# Refining a nanobody against a DUF1799 protein

The target is a DUF1799 domain-containing protein from Oceanospirillum sediminis.

Target sequence: MDVLPENWLALQIFLQCQTQWRVIAGMGGAFYQGLDYPSVDVVIRLQAPKKKRRKTFQAVQLIEQGALSRINEKN

Starting nanobody, numbered sequentially along the chain: QVQLVESGGGLVQAGGSLRLSCAASGYTSDIILMGWFRQAPGKEREGVAAMVLAADAPLYADSVKGRFTISRDKGKNTVYLQMDSLKPEDTATYYCAAFTSENIGSGGFQWGQGTQVTVSS

This is the structural model for those sequences.
């Protein structure tokens, strides 16, 4: 998979979605499952040009994966 | 806590190049993304470039795409910003920033002190 540079917009969208994490609470604390993608889609549709929406979503997912690896690595 | 130290700023003529460095220390295993913001006098701080560390994936603002390159040292928590074809409009204080696991939910950043870049015509 080729890694293509994405614009800064994907990071801005990721940051705006920080209230949209799906979380399971347990005895050892919270487990983060990922962002709620319908919510991410709403923000993308409001802010990203139609031509860039697929790539923007993919970049948000890449940032999401990076975040989850750090959170879940500690568990 | 993560501490960020920038270096490499200076004065350069239009068309020139500079290379900024940002070294992270402290709880660096918590870092998800490192990047650069800039702020010119009288303007709001704006994003420039960032690196999603786990994926080695760069992100660029449209205004710098093709001119600036973000990179990192493998095995170190240091990111670099190679700035080529500099324009007077690039004049600003450049801040290193880190997004860590502690910033999940809040959307904030950990910030460096900043390094001045001045591009003269």
């Amino acid at each position: 998979m080729d890694v293509l540079p994405e614009n800064w917009l994907a990071l801005q969208i990721f940051l705006q979605c920080q209230t949209q994490w799906r979380v399971i609470a347990g005895m050892g604390g919270a487990f983060y499952q990922g962002l709620d993608y319908p919510s991410v889609d709403v923000v993308i549709r409001l802010q990203a040009p139609k031509k860039k929406r697929r790539k923007t979503f993919q970049a948000v997912q890449l940032i999401e994966q990076g975040a989850l690896s750090r959170i879940n690595e500690k568990n | 806590q993560v501490q960020l130290v920038e270096s490499g700023g200076g004065l350069v003529q239009a068309g020139g190049s500079l290379r900024l460095s940002c070294a992270a220390s402290g709880y660096t295993s918590d870092i998800i993304l490192m990047g650069w913001f800039r702020q010119a006098p009288g303007k709001e701080r704006e994003g420039v470039a960032a690196m999603v560390l786990a994926a080695d994936a760069p992100l660029y603002a449209d205004s710098v795409k093709g001119r600036f390159t973000i990179s990192r040292d493998k095995g170190k928590n240091t990111v670099y910003l190679q700035m080529d074809s500099l324009k007077p409009e690039d004049t600003a204080t450049y801040y290193c920033a880190a997004f860590t696991s502690e910033n999940i939910g809040s959307g904030g950043f950990q910030w460096g002190q900043g390094t001045q870049v001045t591009v003269s015509s």

All structures and binding effects here are computed predictions, not experimental findings.

## CDR3 and its neighbors

Under S101I, I104L, S106T and F109L, all in CDR3, the predicted affinity hardly moves, so the starting design remains the parent. Binder Ile101 packs against the target's Lys74, which serine only grazed, and Leu104 keeps isoleucine's contacts with target Trp21, Tyr32 and Ile71. Thr106 stays peripheral, while Leu109 nearly loses the target's Leu15. Gains and losses may cancel.

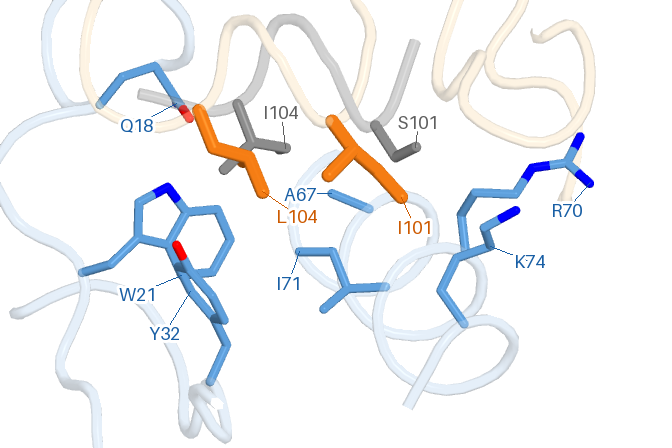
I104L and S101I near target Trp21, Tyr32, Ile71 and Lys74, with old side chains gray, new ones orange and target residues blue. Only one of the repeated predictions is pictured each time, with dashes for its possible hydrogen bonds; only those that persist from model to model count as bonds in the text.

F109M alone is predicted to be unfavorable for binding. The parent's phenylalanine rests on target Leu15, whereas methionine only brushes it, as leucine did. A broad, rigid ring probably covers this hydrophobic spot better.

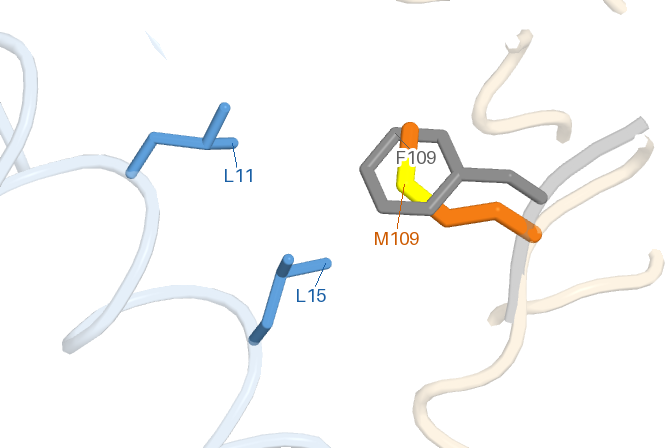
F109M beside target Leu11 and Leu15.

In terms of predicted binding, the combination of D30R, A55Y and S101A improves on the parent and takes its place. In CDR2, Tyr55 extends alanine's contact with target Leu62 to Gly66 and hydrogen-bonds to the backbone of both. In CDR1, Arg30 trades aspartate's salt bridge with target Lys74 for a hydrogen bond to the backbone of Ile71, a residue that binder Ala101 now packs against. Tyrosine suits this helix, where glycine leaves the backbone accessible, but the step cannot apportion credit.

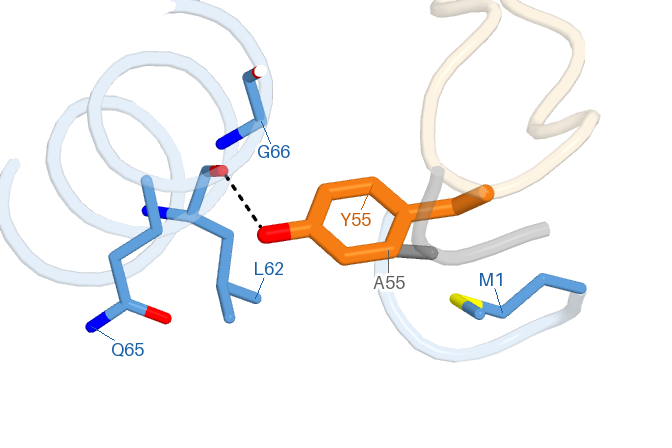
A55Y with target Leu62, Gln65 and Gly66.

## CDR1 and CDR2 along the target's helices

Introducing L53Y, Y55V, L59V and G105R decreases the predicted affinity. Val55 cannot make tyrosine's hydrogen bonds, and the shorter Val59 loses target Leu11. Tyr53 has less contact with target Arg70 than leucine had, and Arg105 gives up glycine's backbone hydrogen bond with target Gln18. Any of these losses could matter.

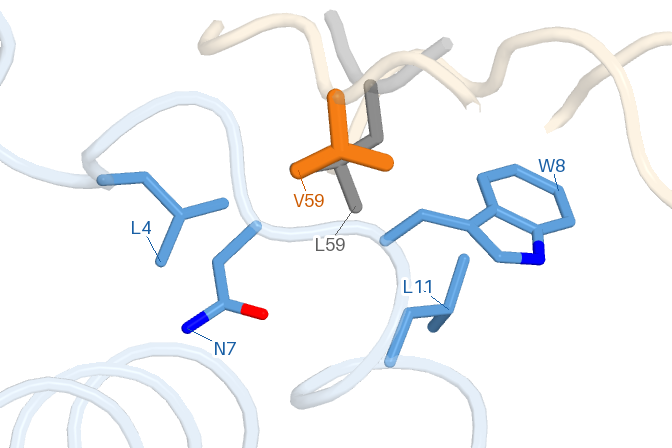
L59V near target Asn7, Trp8 and Leu11.

Under I31L, V52L and A57L, predicted affinity stays about level, and the parent is kept. Binder residue 31 bonds to target Arg70 through its backbone, which leucine does equally well. Leu52 settles against target Ile63, but Leu57 remains as marginal as alanine was, so the added bulk seems to buy little.

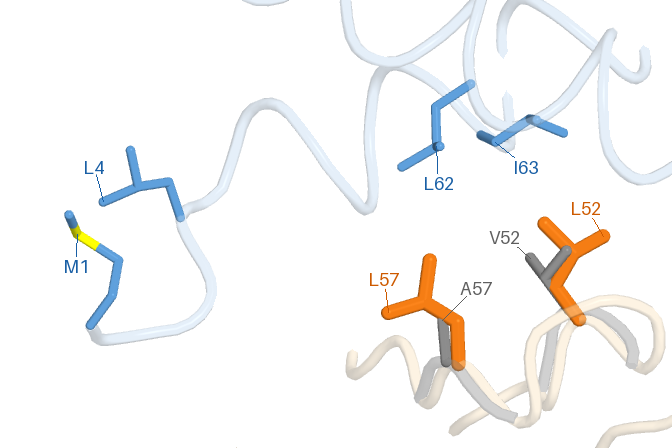
V52L and A57L near target Leu4, Leu62 and Ile63.

The set Y27D, I32F, A57G and G105R is computed to be unfavorable. Binder Phe32 adds target Phe14 and Arg70 to isoleucine's contacts with Ala67 and Ile71, while positions 27 and 57 had little contact to lose. However, Arg105 again forfeits the bond to target Gln18, and binder Tyr55 loses its bond to Gly66. Wider packing at one position does not guarantee a better interface.

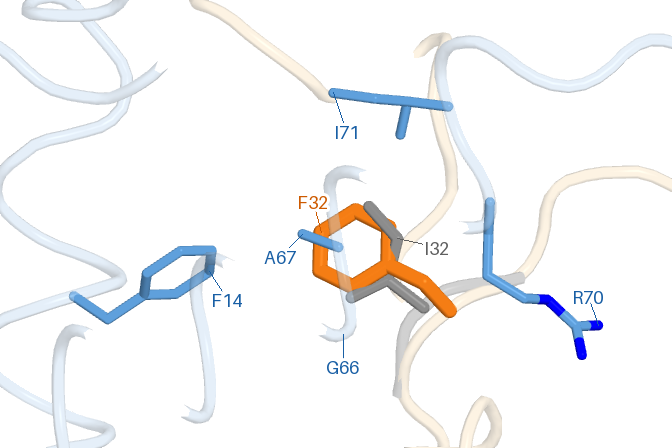
I32F among target Phe14, Ala67, Arg70 and Ile71.

For predicted binding, S29H is neither a gain nor a loss, and the parent stands. This CDR1 residue hydrogen-bonds to target Arg70 through its backbone before and after, which probably explains the tolerance.

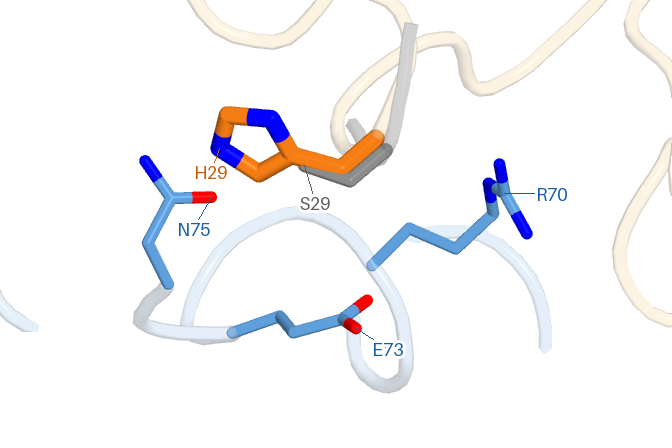
S29H near target Arg70, Glu73 and Asn75.

## The Trp8 and Leu11 patch and its surroundings

Introducing A50V increases the predicted affinity, and this variant becomes the parent. Alanine at this CDR2 position scarcely reaches the target's Trp8 and Leu11, whereas valine packs against both. With no other replacement involved, the gain belongs to valine, whose branched side chain plausibly fills a small hydrophobic gap.

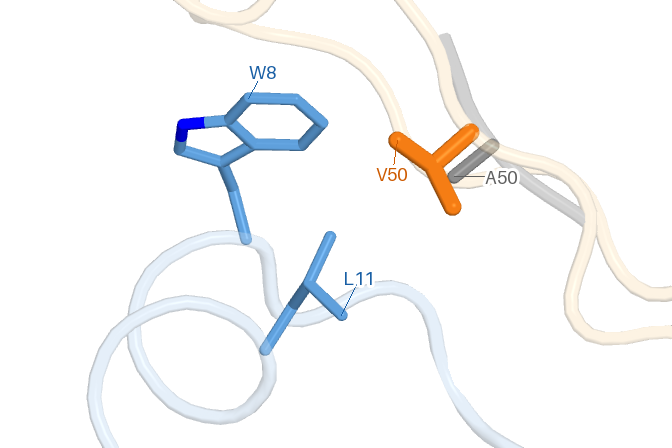
A50V against target Trp8 and Leu11.

Under L33S, Y55R, A57G and F109W, predicted affinity falls sharply. No reliable binding arrangement emerges, so the new contacts cannot be read. In the parent, the replaced residues pack on target Leu11, Leu62, Leu4 and Leu15, respectively, and disturbing so much nonpolar contact at once may be the cause.

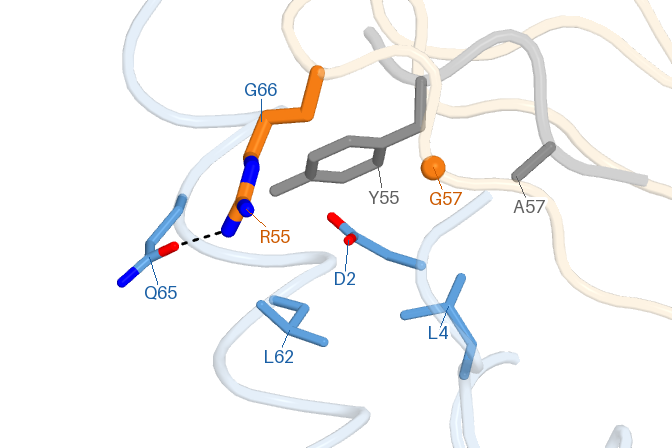
Y55R and A57G, with target Leu4, Leu62 and Gly66.

Together, L33F, Y55H, P58Q and F99H are predicted to be unfavorable. Binder Phe33 reaches target Phe14 as well as Leu11, and Gln58 makes new backbone hydrogen bonds near the target's N-terminus. But His55, though still bonded to target Leu62, loses Leu4 and Gly66, and His99 gives up phenylalanine's packing on target Phe14, Leu15 and Gln18. The new polar contacts apparently do not repay the losses.

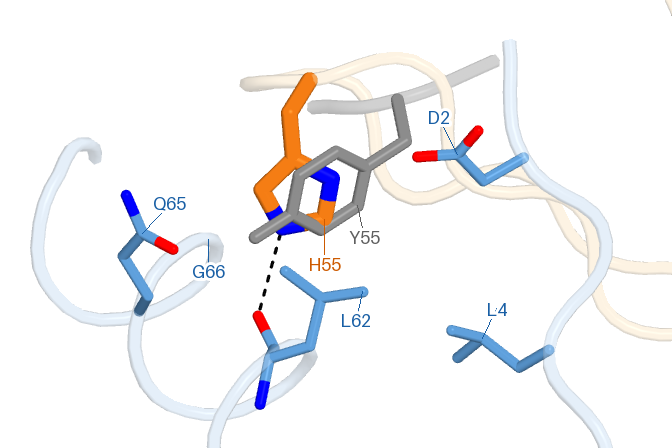
Y55H near target Leu4, Leu62 and Gly66.

In predicted binding, I31L, V50A and A57I set the design back from the parent. Leu31 keeps its backbone bond, but Ala50 loses target Leu11, consistent with valine's earlier benefit. Ile57 leaves target Leu4, and nearby binder Tyr55 lets go of Leu62, perhaps displaced by the bulkier neighbor.

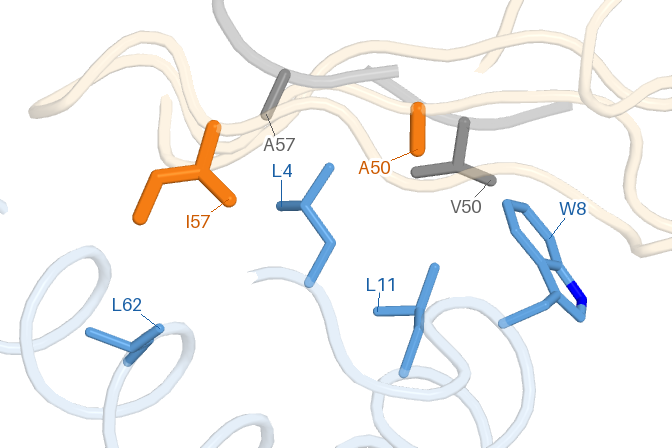
V50A and A57I with target Leu4, Trp8, Leu11 and Leu62.

## Around the target's Tyr32 and Ile71

Introducing T28I, I32V, G105R and G107K lowers the predicted affinity. Binder positions 28 and 107 stay at the fringe, while the shorter Val32 keeps target Ala67 but loses Ile71. Arg105 packs on the target's Tyr32 at the expense of the Gln18 bond. Glycine may permit a backbone shape that arginine cannot, although G105R is never tested alone.

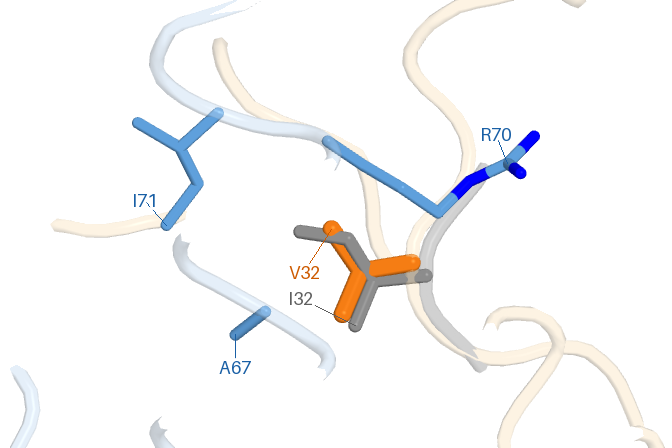
I32V beside target Ala67, Arg70 and Ile71.

Under L59F, F99L and I104L, the computed affinity drops. Phe59 gains target Asn7 and Ile63, but neighboring binder Leu33 loses Leu11. Leu99 only skims the target's Phe14, Leu15 and Gln18, and Leu104 no longer packs on Trp21. Thinner packing by CDR3 may contribute.

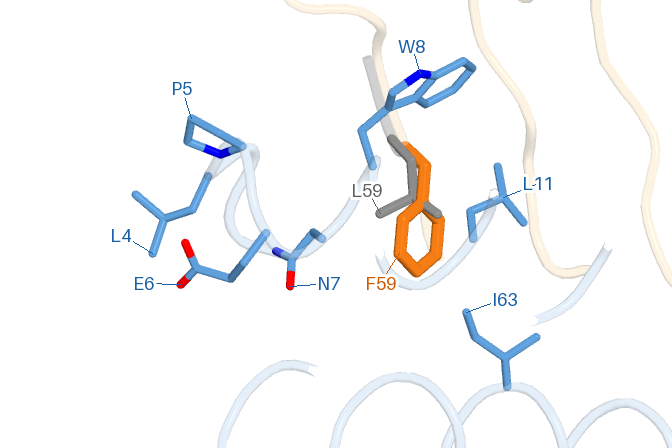
L59F among target Asn7, Trp8, Leu11 and Ile63.

The set L53Y, F99L, I104F and S106T is predicted to be favorable and gives the new parent. Binder Phe104 retains target Trp21, Tyr32 and Ile71, adds Ala67, and makes a backbone hydrogen bond to Tyr32. Tyr53 packs on target Arg70 as leucine did, Thr106 makes only light contact, and Leu99 again loses packing. A ring filling this partly aromatic pocket is the likeliest explanation, though it is not isolated.

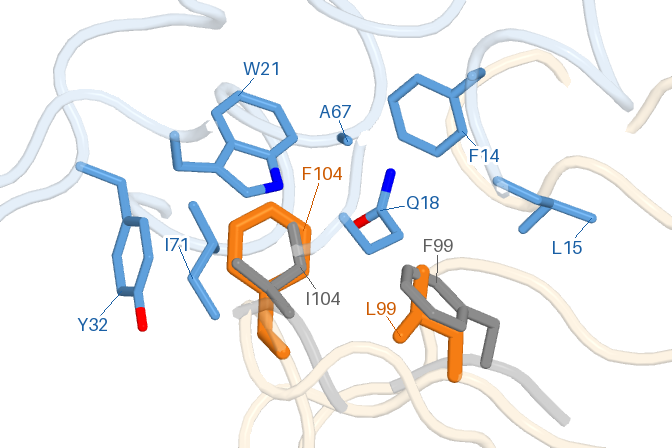
I104F and F99L with target Phe14, Gln18, Trp21, Tyr32, Ala67 and Ile71.

## CDR2 and the target's N-terminus

In terms of predicted binding, Y55F falls behind the parent. Removing just the hydroxyl costs the hydrogen bond to the backbone of target Leu62, along with packing on Met1, Asp2 and Leu4. The ring still lies on Leu62 and Gly66, so the hydroxyl seems to help hold the wider arrangement together.

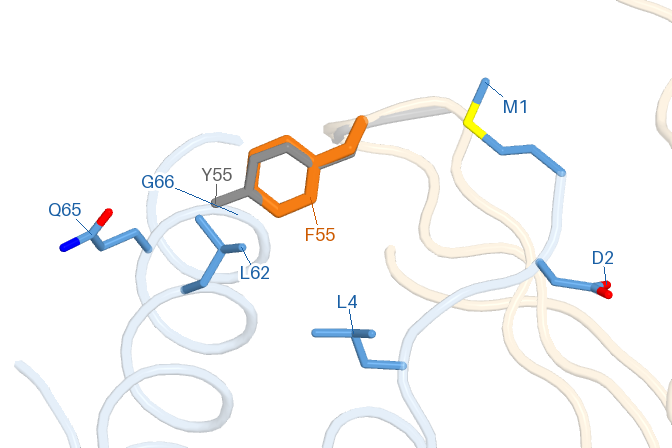
Y55F with target Met1, Asp2, Leu4, Leu62 and Gly66.

Introducing L33D, Y53H and L59A greatly decreases the predicted affinity. Binder Asp33 abandons leucine's contact with target Phe14, and Ala59 keeps Trp8 but loses Leu4, Glu6 and Leu11. His53 adds a hydrogen bond to target Arg70, yet the whole binder shifts. Stripping hydrophobic cover while placing a charge beside it is probably too costly.

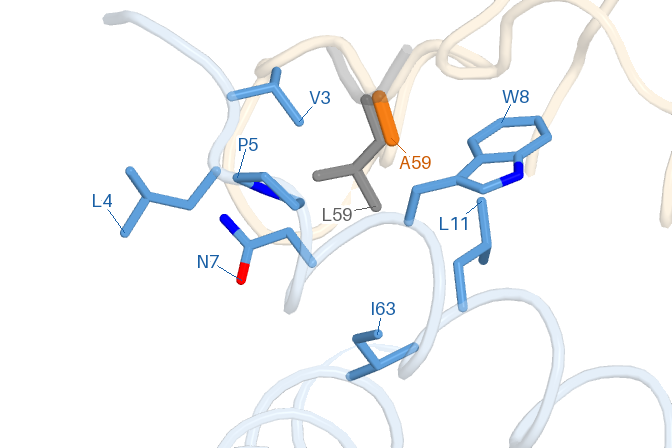
L59A near target Leu4, Trp8 and Leu11.

## What this target wants

The best design carries D30R, A50V, L53Y, A55Y, F99L, S101A, I104F and S106T. It is predicted to bind far better than the start, with a confidently modelled interface.

Final sequence: QVQLVESGGGLVQAGGSLRLSCAASGYTSRIILMGWFRQAPGKEREGVAVMVYAYDAPLYADSVKGRFTISRDKGKNTVYLQMDSLKPEDTATYYCAALTAENFGTGGFQWGQGTQVTVSS

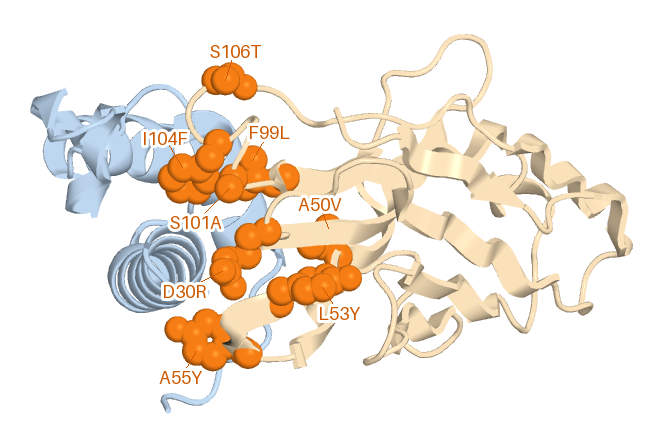
The final complex, with the target pale blue, the binder pale orange and side chains that differ from the start as orange spheres.

The predictions favor hydrophobic cover for the target's first helix: binder Val50 and Leu59 on Trp8 and Leu11, Leu33 on Phe14, and Phe109 on Leu15. On the later helix, they favor binder Tyr55, whose ring and hydroxyl both engage Leu62, and Ile32 against Ala67 and Arg70. Binder Arg30 reaches target Glu73, and Phe104 occupies the pocket of Trp21, Tyr32 and Ile71, although both arrived with other replacements. Binder positions 29 and 31, which bond through their backbone, appear more forgiving.

The predictions argue against removing the Tyr55 hydroxyl or trading Phe109 for methionine. With less certainty, since these came in combinations, they also disfavor shrinking residues 50 or 59, making residue 33 polar, and replacing Gly105 with arginine.